A binder for this site on the bacterial antitoxin HicB has to satisfy two kinds of chemistry at once. An exposed strand edge offers backbone hydrogen bonds among bulky hydrophobic side chains, while the neighboring helix mixes nonpolar patches with acidic groups that are costly to pull away from water.

Target sequence: MPVDRYTYSVAWTSEANEHVATCLEFPSLSWLGEDEIEALRGIRSLVAETVEDMRANGEAVPAPSSARDSGQRPTE

Starting binder: QLRPAIYVDVDAGYVYVRLGGQYIRIRLPKVETEEERELVRRRIRELAEVAGGEGVYVDSEPVPPAPIAEFERNYRVTLKIIRRYLQ

Predicted complex (target, then binder):
Amino acid sequence: MPVDRYTYSVAWTSEANEHVATCLEFPSLSWLGEDEIEALRGIRSLVAETVEDMRANGEAVPAPSSARDSGQRPTE
Amino acid sequence: QLRPAIYVDVDAGYVYVRLGGQYIRIRLPKVETEEERELVRRRIRELAEVAGGEGVYVDSEPVPPAPIAEFERNYRVTLKIIRRYLQ
Repeated sequence: MPVDRYTYSVAWTSEANEHVATCLEFPSLSWLGEDEIEALRGIRSLVAETVEDMRANGEAVPAPSSARDSGQRPTE
Repeated sequence: QLRPAIYVDVDAGYVYVRLGGQYIRIRLPKVETEEERELVRRRIRELAEVAGGEGVYVDSEPVPPAPIAEFERNYRVTLKIIRRYLQ
């Protein structure tokens, strides 16, 4: 389920007059919309489809960048 | 619901795919050969044929291009999404 762990961002852009949603691990993909929540839903769906395509074609799926920051759990 | 449309901004380096009130936006690749150029043109034409839209070119600042293999993947995924939207 790496899609749930990818890094998403949503920002307003005056150039498009829309919210632009992006994913750090897939910099060539974005989703634009007037509503920021819908743009986020869109980019997440686009990334999920992209991961499915990659797996079907035997392409390695990017590891979430957050895995590096939280790869070690505190010892209890 | 609005029919999908394809818009290409060659100077900015993006393809936009309108889905109702929202857009998929993918980076165009850097093309280094005529074979690569024709491939990209064919993929854009194929997206437009499925969507029923026309390309619109906008003059703006360029962005870093995607590798051509990544563009091919983005094309496949985008086409699948367009077809699902039209069902």

The starting minibinder lays its third strand along target residues S28 to L32 and rests its second helix against the target helix bearing L46, E49, T50, D53 and M54. All structures and outcomes here are model predictions, untested by experiment. Each variant is built on the running best and compared with it, and every mutation is in the binder.

## Three polar side chains

What happens when R25T, N74G and R76A are made together? The calculation disfavors the variant. In the starting binder, R25 hydrogen-bonds to target S30 and lies against L32, N74 hydrogen-bonds to target S28 and touches L29, and R76 forms a salt bridge with target D53. The variant has no reliable pose, so the cost cannot be traced to one mutation.

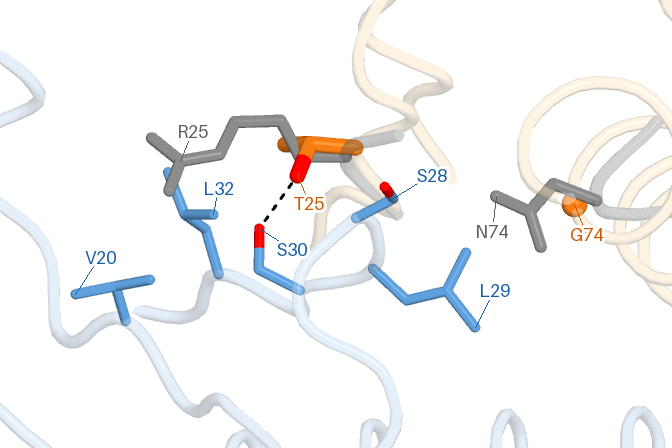
Binder R25T and N74G near target S28, L29, S30 and L32, with old side chains in gray, new ones in orange and target residues in blue. In every panel, a dashed line is a polar contact in that particular model; only those that persist from model to model count as bonds in the text.

## Along the second helix

How does the binder respond to V77M with R84K? The pair is predicted to be damaging. Binder V77 nestles against target E49, T50 and D53, and binder R84 pairs with target E49. Methionine may be too long, or lysine may pair less well, but the model cannot place this variant with enough certainty to tell.

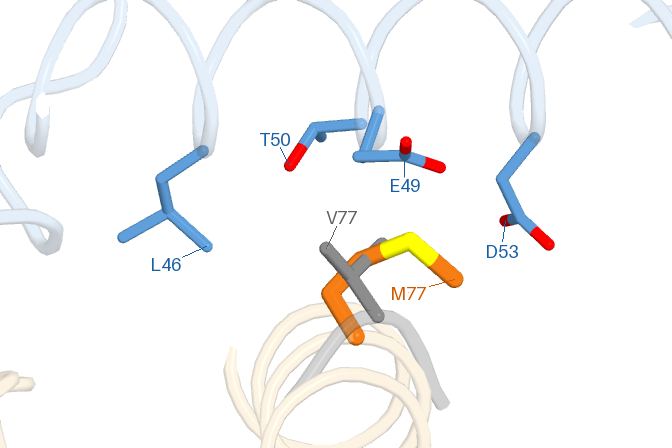
Binder V77M beside target L46, E49, T50 and D53.

## Positions 24 and 70

What do I24R and E70D do? They are strongly disfavored, and no dependable binding arrangement emerges. Binder I24 normally rests on target W31, while binder E70 hydrogen-bonds to target S28. Putting a charge into a hydrophobic contact is a plausible cause, though the shorter acid may contribute.

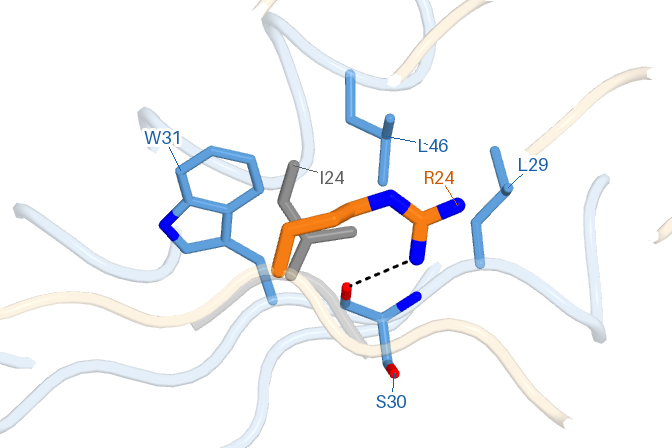
Binder I24R near target L29, S30, W31 and L46.

## Leucine at 76

What is the effect of R76L alone? The prediction is that it damages the design. Binder R76 forms a salt bridge with target D53, whereas leucine makes no lasting contact with the target. This suggests that the position needs reach and positive charge.

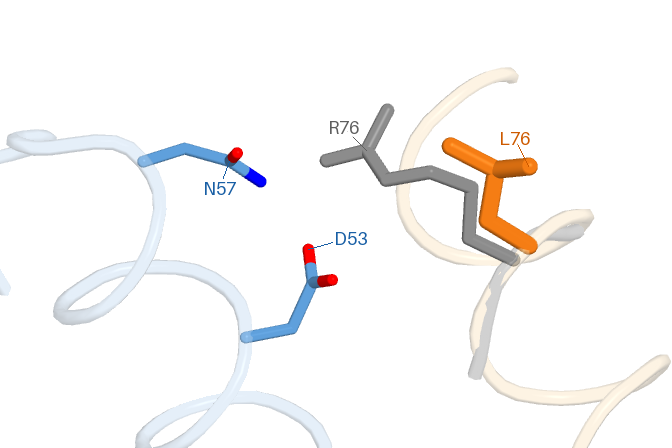
Binder R76L with target D53 and N57.

## Tyrosine at 22

How does Q22Y fare alongside A66S? The calculation is indifferent, and the running best stays. Tyrosine trades the hydrogen bond between binder Q22 and target W31 for packing across target W31, L32, G33 and E38. Binder position 66, in a loop, gives up a faint touch on target S28. Binder L19 also loses target W31, and binder I81 loses target L46, so gains and losses may cancel.

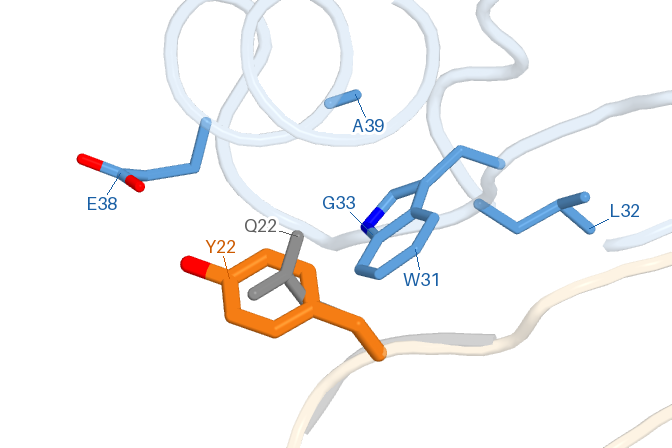
Binder Q22Y near target W31, L32, G33 and E38.

## Positions 22 and 80

What follows from Q22G with K80R? The calculation favors this pair, which becomes the running best. Glycine only grazes target W31, L32 and G33, so the glutamine's hydrogen bond appears dispensable. At binder position 80, lysine's salt bridges to target E49 and E52 give way to arginine's with E49 and D53. Binder Y16 also comes to rest on target L32. Arginine's broad charged head may suit these acids, but neither mutation is isolated.

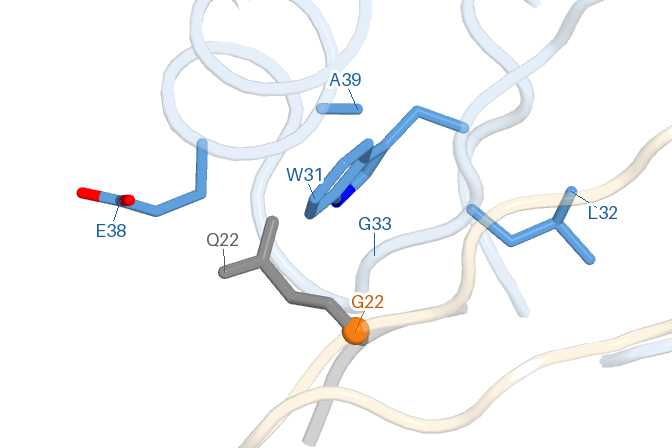
Binder Q22G near target W31, L32 and G33.

## Size and charge together

What comes of combining I24A, R73D and R80W? The predicted damage is severe, and the binder shifts on the target. Binder I24 now lies against both target W31 and L46, but alanine reaches only W31. Binder R73 rests on target T50 and M54 and pairs with E59; aspartate holds none of these and may be repelled by the acidic surface. Tryptophan at binder position 80 replaces the salt bridges with no stable contact. Any of these changes could matter.

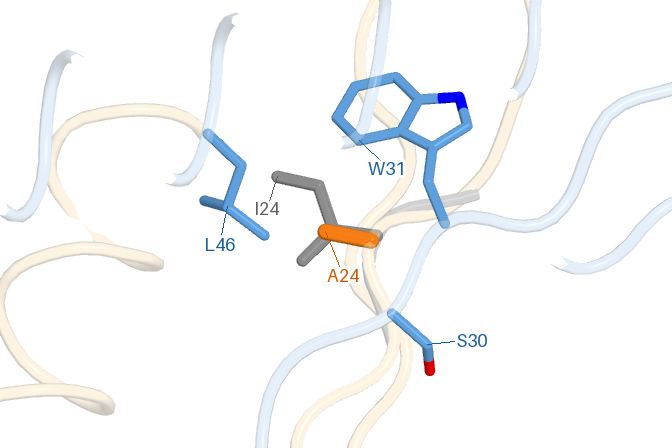
Binder I24A beside target S30, W31 and L46.

## Two helix arginines

How do R73Y and R80A affect the design? The calculation weighs heavily against them, leaving the pose unresolved. Together they remove the positive charges that meet target E59, E49 and D53. Tyrosine could in principle cover target T50 and M54, but it cannot form a salt bridge. Lost charge pairing is a likely explanation, though the cost cannot be divided between the positions.

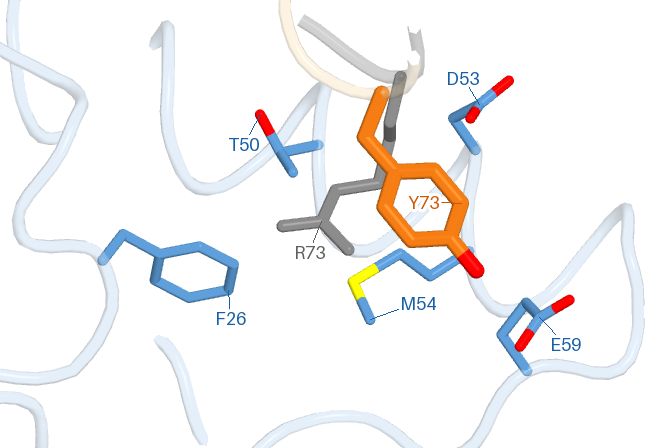
Binder R73Y among target F26, T50, D53, M54 and E59.

## Valine at 81

What does I81V, the removal of one carbon, do? It is predicted to be highly damaging. Binder I81 touches target L46 and E49, while valine keeps only E49. Poorer hydrophobic packing may contribute, but the Q22Y/A66S variant loses the same L46 contact without a net penalty, so the contacts do not fully explain the result.

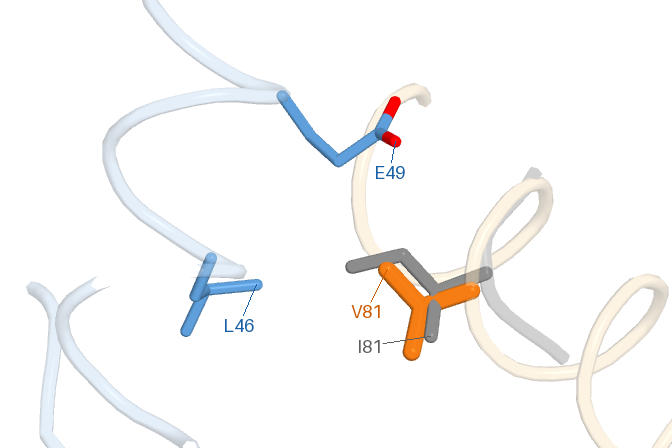
Binder I81V facing target L46 and E49.

## Shorter side chains near the strand edge

What is the outcome of R25N, R27A and E70T? The trio is predicted to be advantageous and is carried forward. Binder N25 keeps backbone and side-chain hydrogen bonding to target S30. Binder A27 retains the backbone bond to target S28 but lets go of P27, and binder T70 merely brushes target S28. The contacts of binder Y16 with target L32 and binder I81 with target L46 also disappear. These losses do not explain the gain, but they suggest that strand pairing here can do without long side chains.

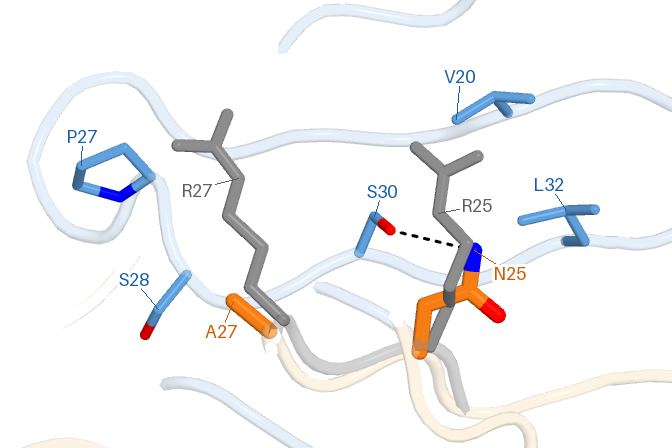
Binder R25N and R27A along target P27, S28, S30 and L32.

## Strand and helix together

Where do I26M, A27S and V77R lead? The result is strongly disfavored, with an altered pose. Binder I26 loses its light touch on target S28 and L29, and binder position 27 no longer pairs with target S28. Arginine at 77 leaves valine's site for target M54 and E59. The strand slips by two residues, so binder Y23 pairs with target S30 instead of L32, and binder I24 leaves target W31. The new salt bridge apparently cannot make up for the rearrangement.

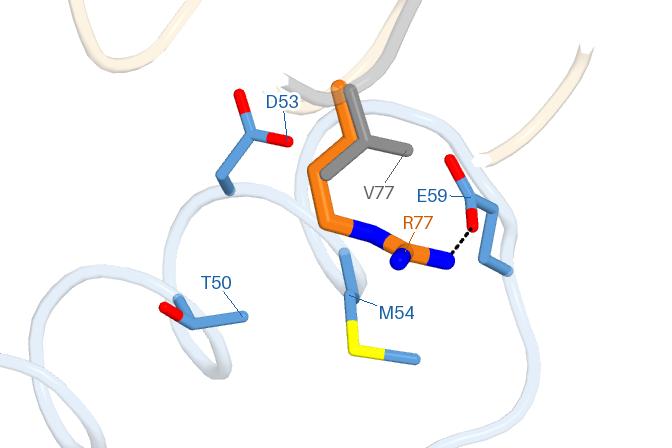
Binder V77R near target T50, D53, M54 and E59, with the old binder laid onto the new pose.

## Asparagine at 76

How does R76N perform on its own? The calculation finds it very damaging. Binder R76 both lies against target D53 and pairs with its charge, while asparagine makes no persistent contact. Since leucine also loses this interaction, a long cation seems to be what suits the position, and polarity alone is no substitute.

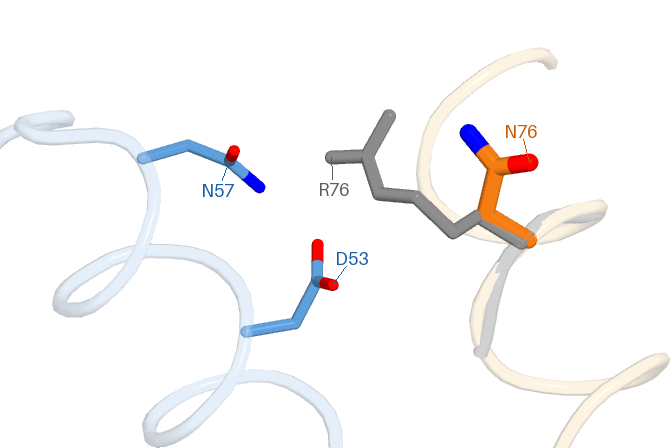
Binder R76N with target D53 and N57.

## Positions 27 and 73

What if A27K accompanies R73A? This combination is heavily disfavored and cannot be placed reliably. Binder A27 pairs with target S28 through its backbone, and the starting design accommodates a long cation there. Suspicion therefore falls more on R73A, which removes the side chain spanning target T50, M54 and E59, although it is not tested alone.

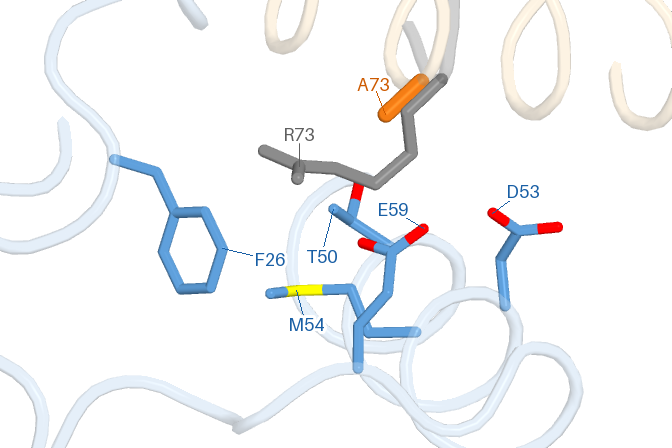
Binder R73A among target F26, T50, D53, M54 and E59.

## Isoleucine and two rings

What do T70I, R76Y and R84H bring? Substantial damage is predicted. Binder I70 skims target S28 and E76, adding little to threonine's contact. Tyrosine at 76 loses the salt bridge to target D53, and histidine at 84 loses the one to target E49. Binder R80 picks up interactions with target E49, but these apparently cannot offset the losses.

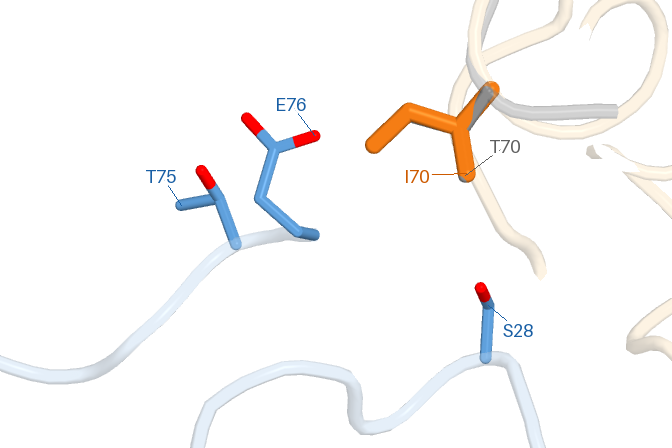
Binder T70I near target S28, T75 and E76.

## Alanine at 77

What happens with V77A alone? The calculation strongly disfavors it. Alanine still touches target E49 and T50 but loses valine's contact with D53, despite new packing elsewhere, including binder L19 and I81 on target W31. Valine probably fills a small space between the helices. That would also fit the methionine and arginine variants, although both carry other mutations.

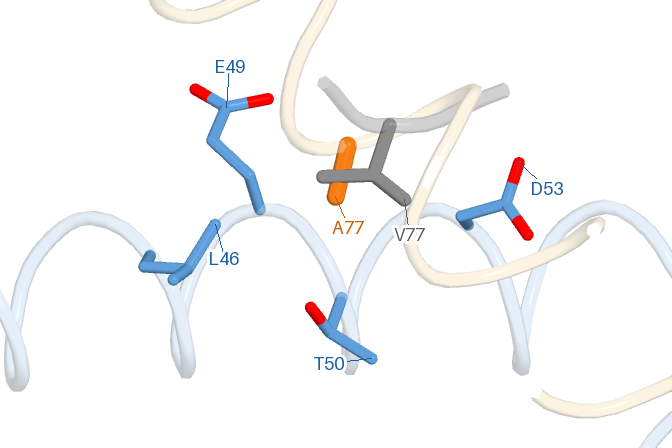
Binder V77A beside target L46, E49, T50 and D53.

## Positions 24, 74 and 80

How do I24Y, N74D and R80T work out? They are predicted to be damaging. Binder Y24 preserves the contacts with target W31 and L46. Binder D74 keeps the hydrogen bond to target S28 but loses L29, and binder T80 gives up the salt bridge to target D53. Binder R73 also turns from target E59 toward F26 and S28. Weaker charge pairing is a plausible cause, so tyrosine itself cannot be blamed.

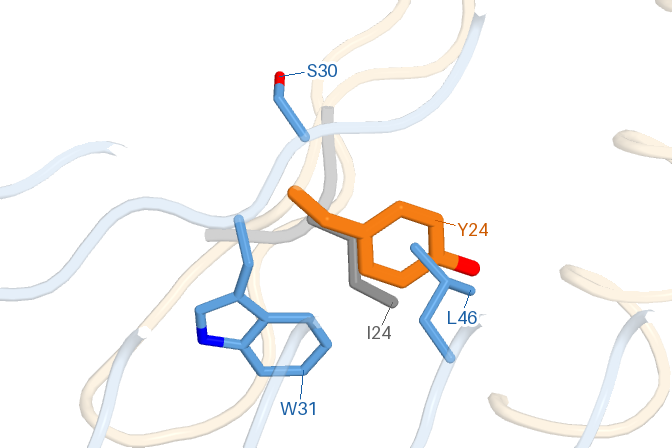
Binder I24Y beside target S30, W31 and L46.

## A loop proline

What does P64E do? It is favored by the calculation and becomes the running best. Neither proline nor glutamate at this binder loop position makes sustained contact with the target. Binder R76 loses some packing on target D53 but keeps its salt bridge. The contacts do not account for the gain, which might arise within the binder itself.

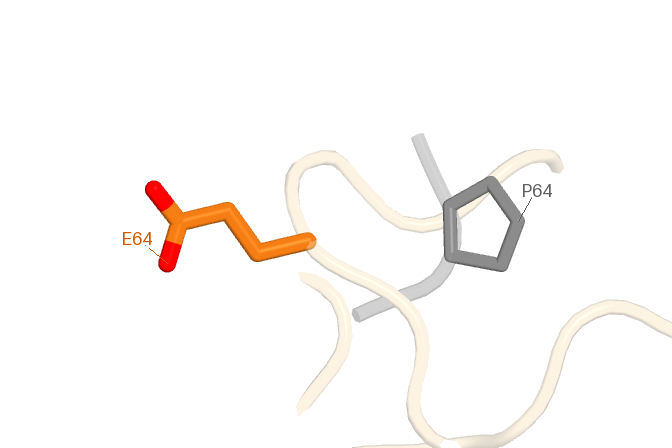
Binder P64E, with the old binder laid onto the new pose and no target residue close enough to be drawn.

## What the target asks of a binder

The best design overall carries Q22G, R25N, R27A, P64E, E70T and K80R. The calculation favors it by a wide margin over the start and models its interface with confidence.

Final binder: QLRPAIYVDVDAGYVYVRLGGGYINIALPKVETEEERELVRRRIRELAEVAGGEGVYVDSEPVEPAPIATFERNYRVTLRIIRRYLQ

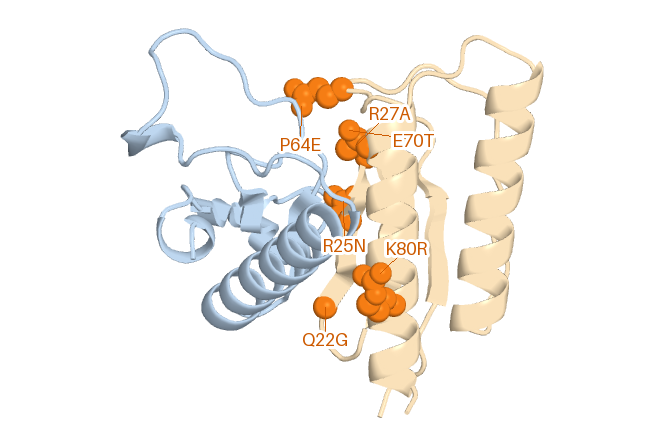
The final complex, with the target in pale blue, the binder in pale orange and side chains that differ from the start as orange spheres.

The predictions favor a strand held in register, with binder Y23, N25 and A27 pairing through their backbones with target L32, S30 and S28. Binder position 24 appears to suit a sizable hydrophobic side chain against target W31 and L46, while positions 22, 25, 27 and 70 can be small.

On the binder's helix, the predictions favor long cations facing the target's acids: R73 toward E59 and E76, R76 and R80 toward D53, and R84 toward E49. Between them, binder N74 hydrogen-bonds to target S28, and the branched binder residues V77 and I81 supply close packing. Single mutations give the firmest advice, which is to avoid shrinking V77 or I81 or replacing R76 with a shorter, neutral residue. The combined variants also argue, less directly, against removing the other helix arginines, placing a charge at 24 or lengthening the side chain at 77.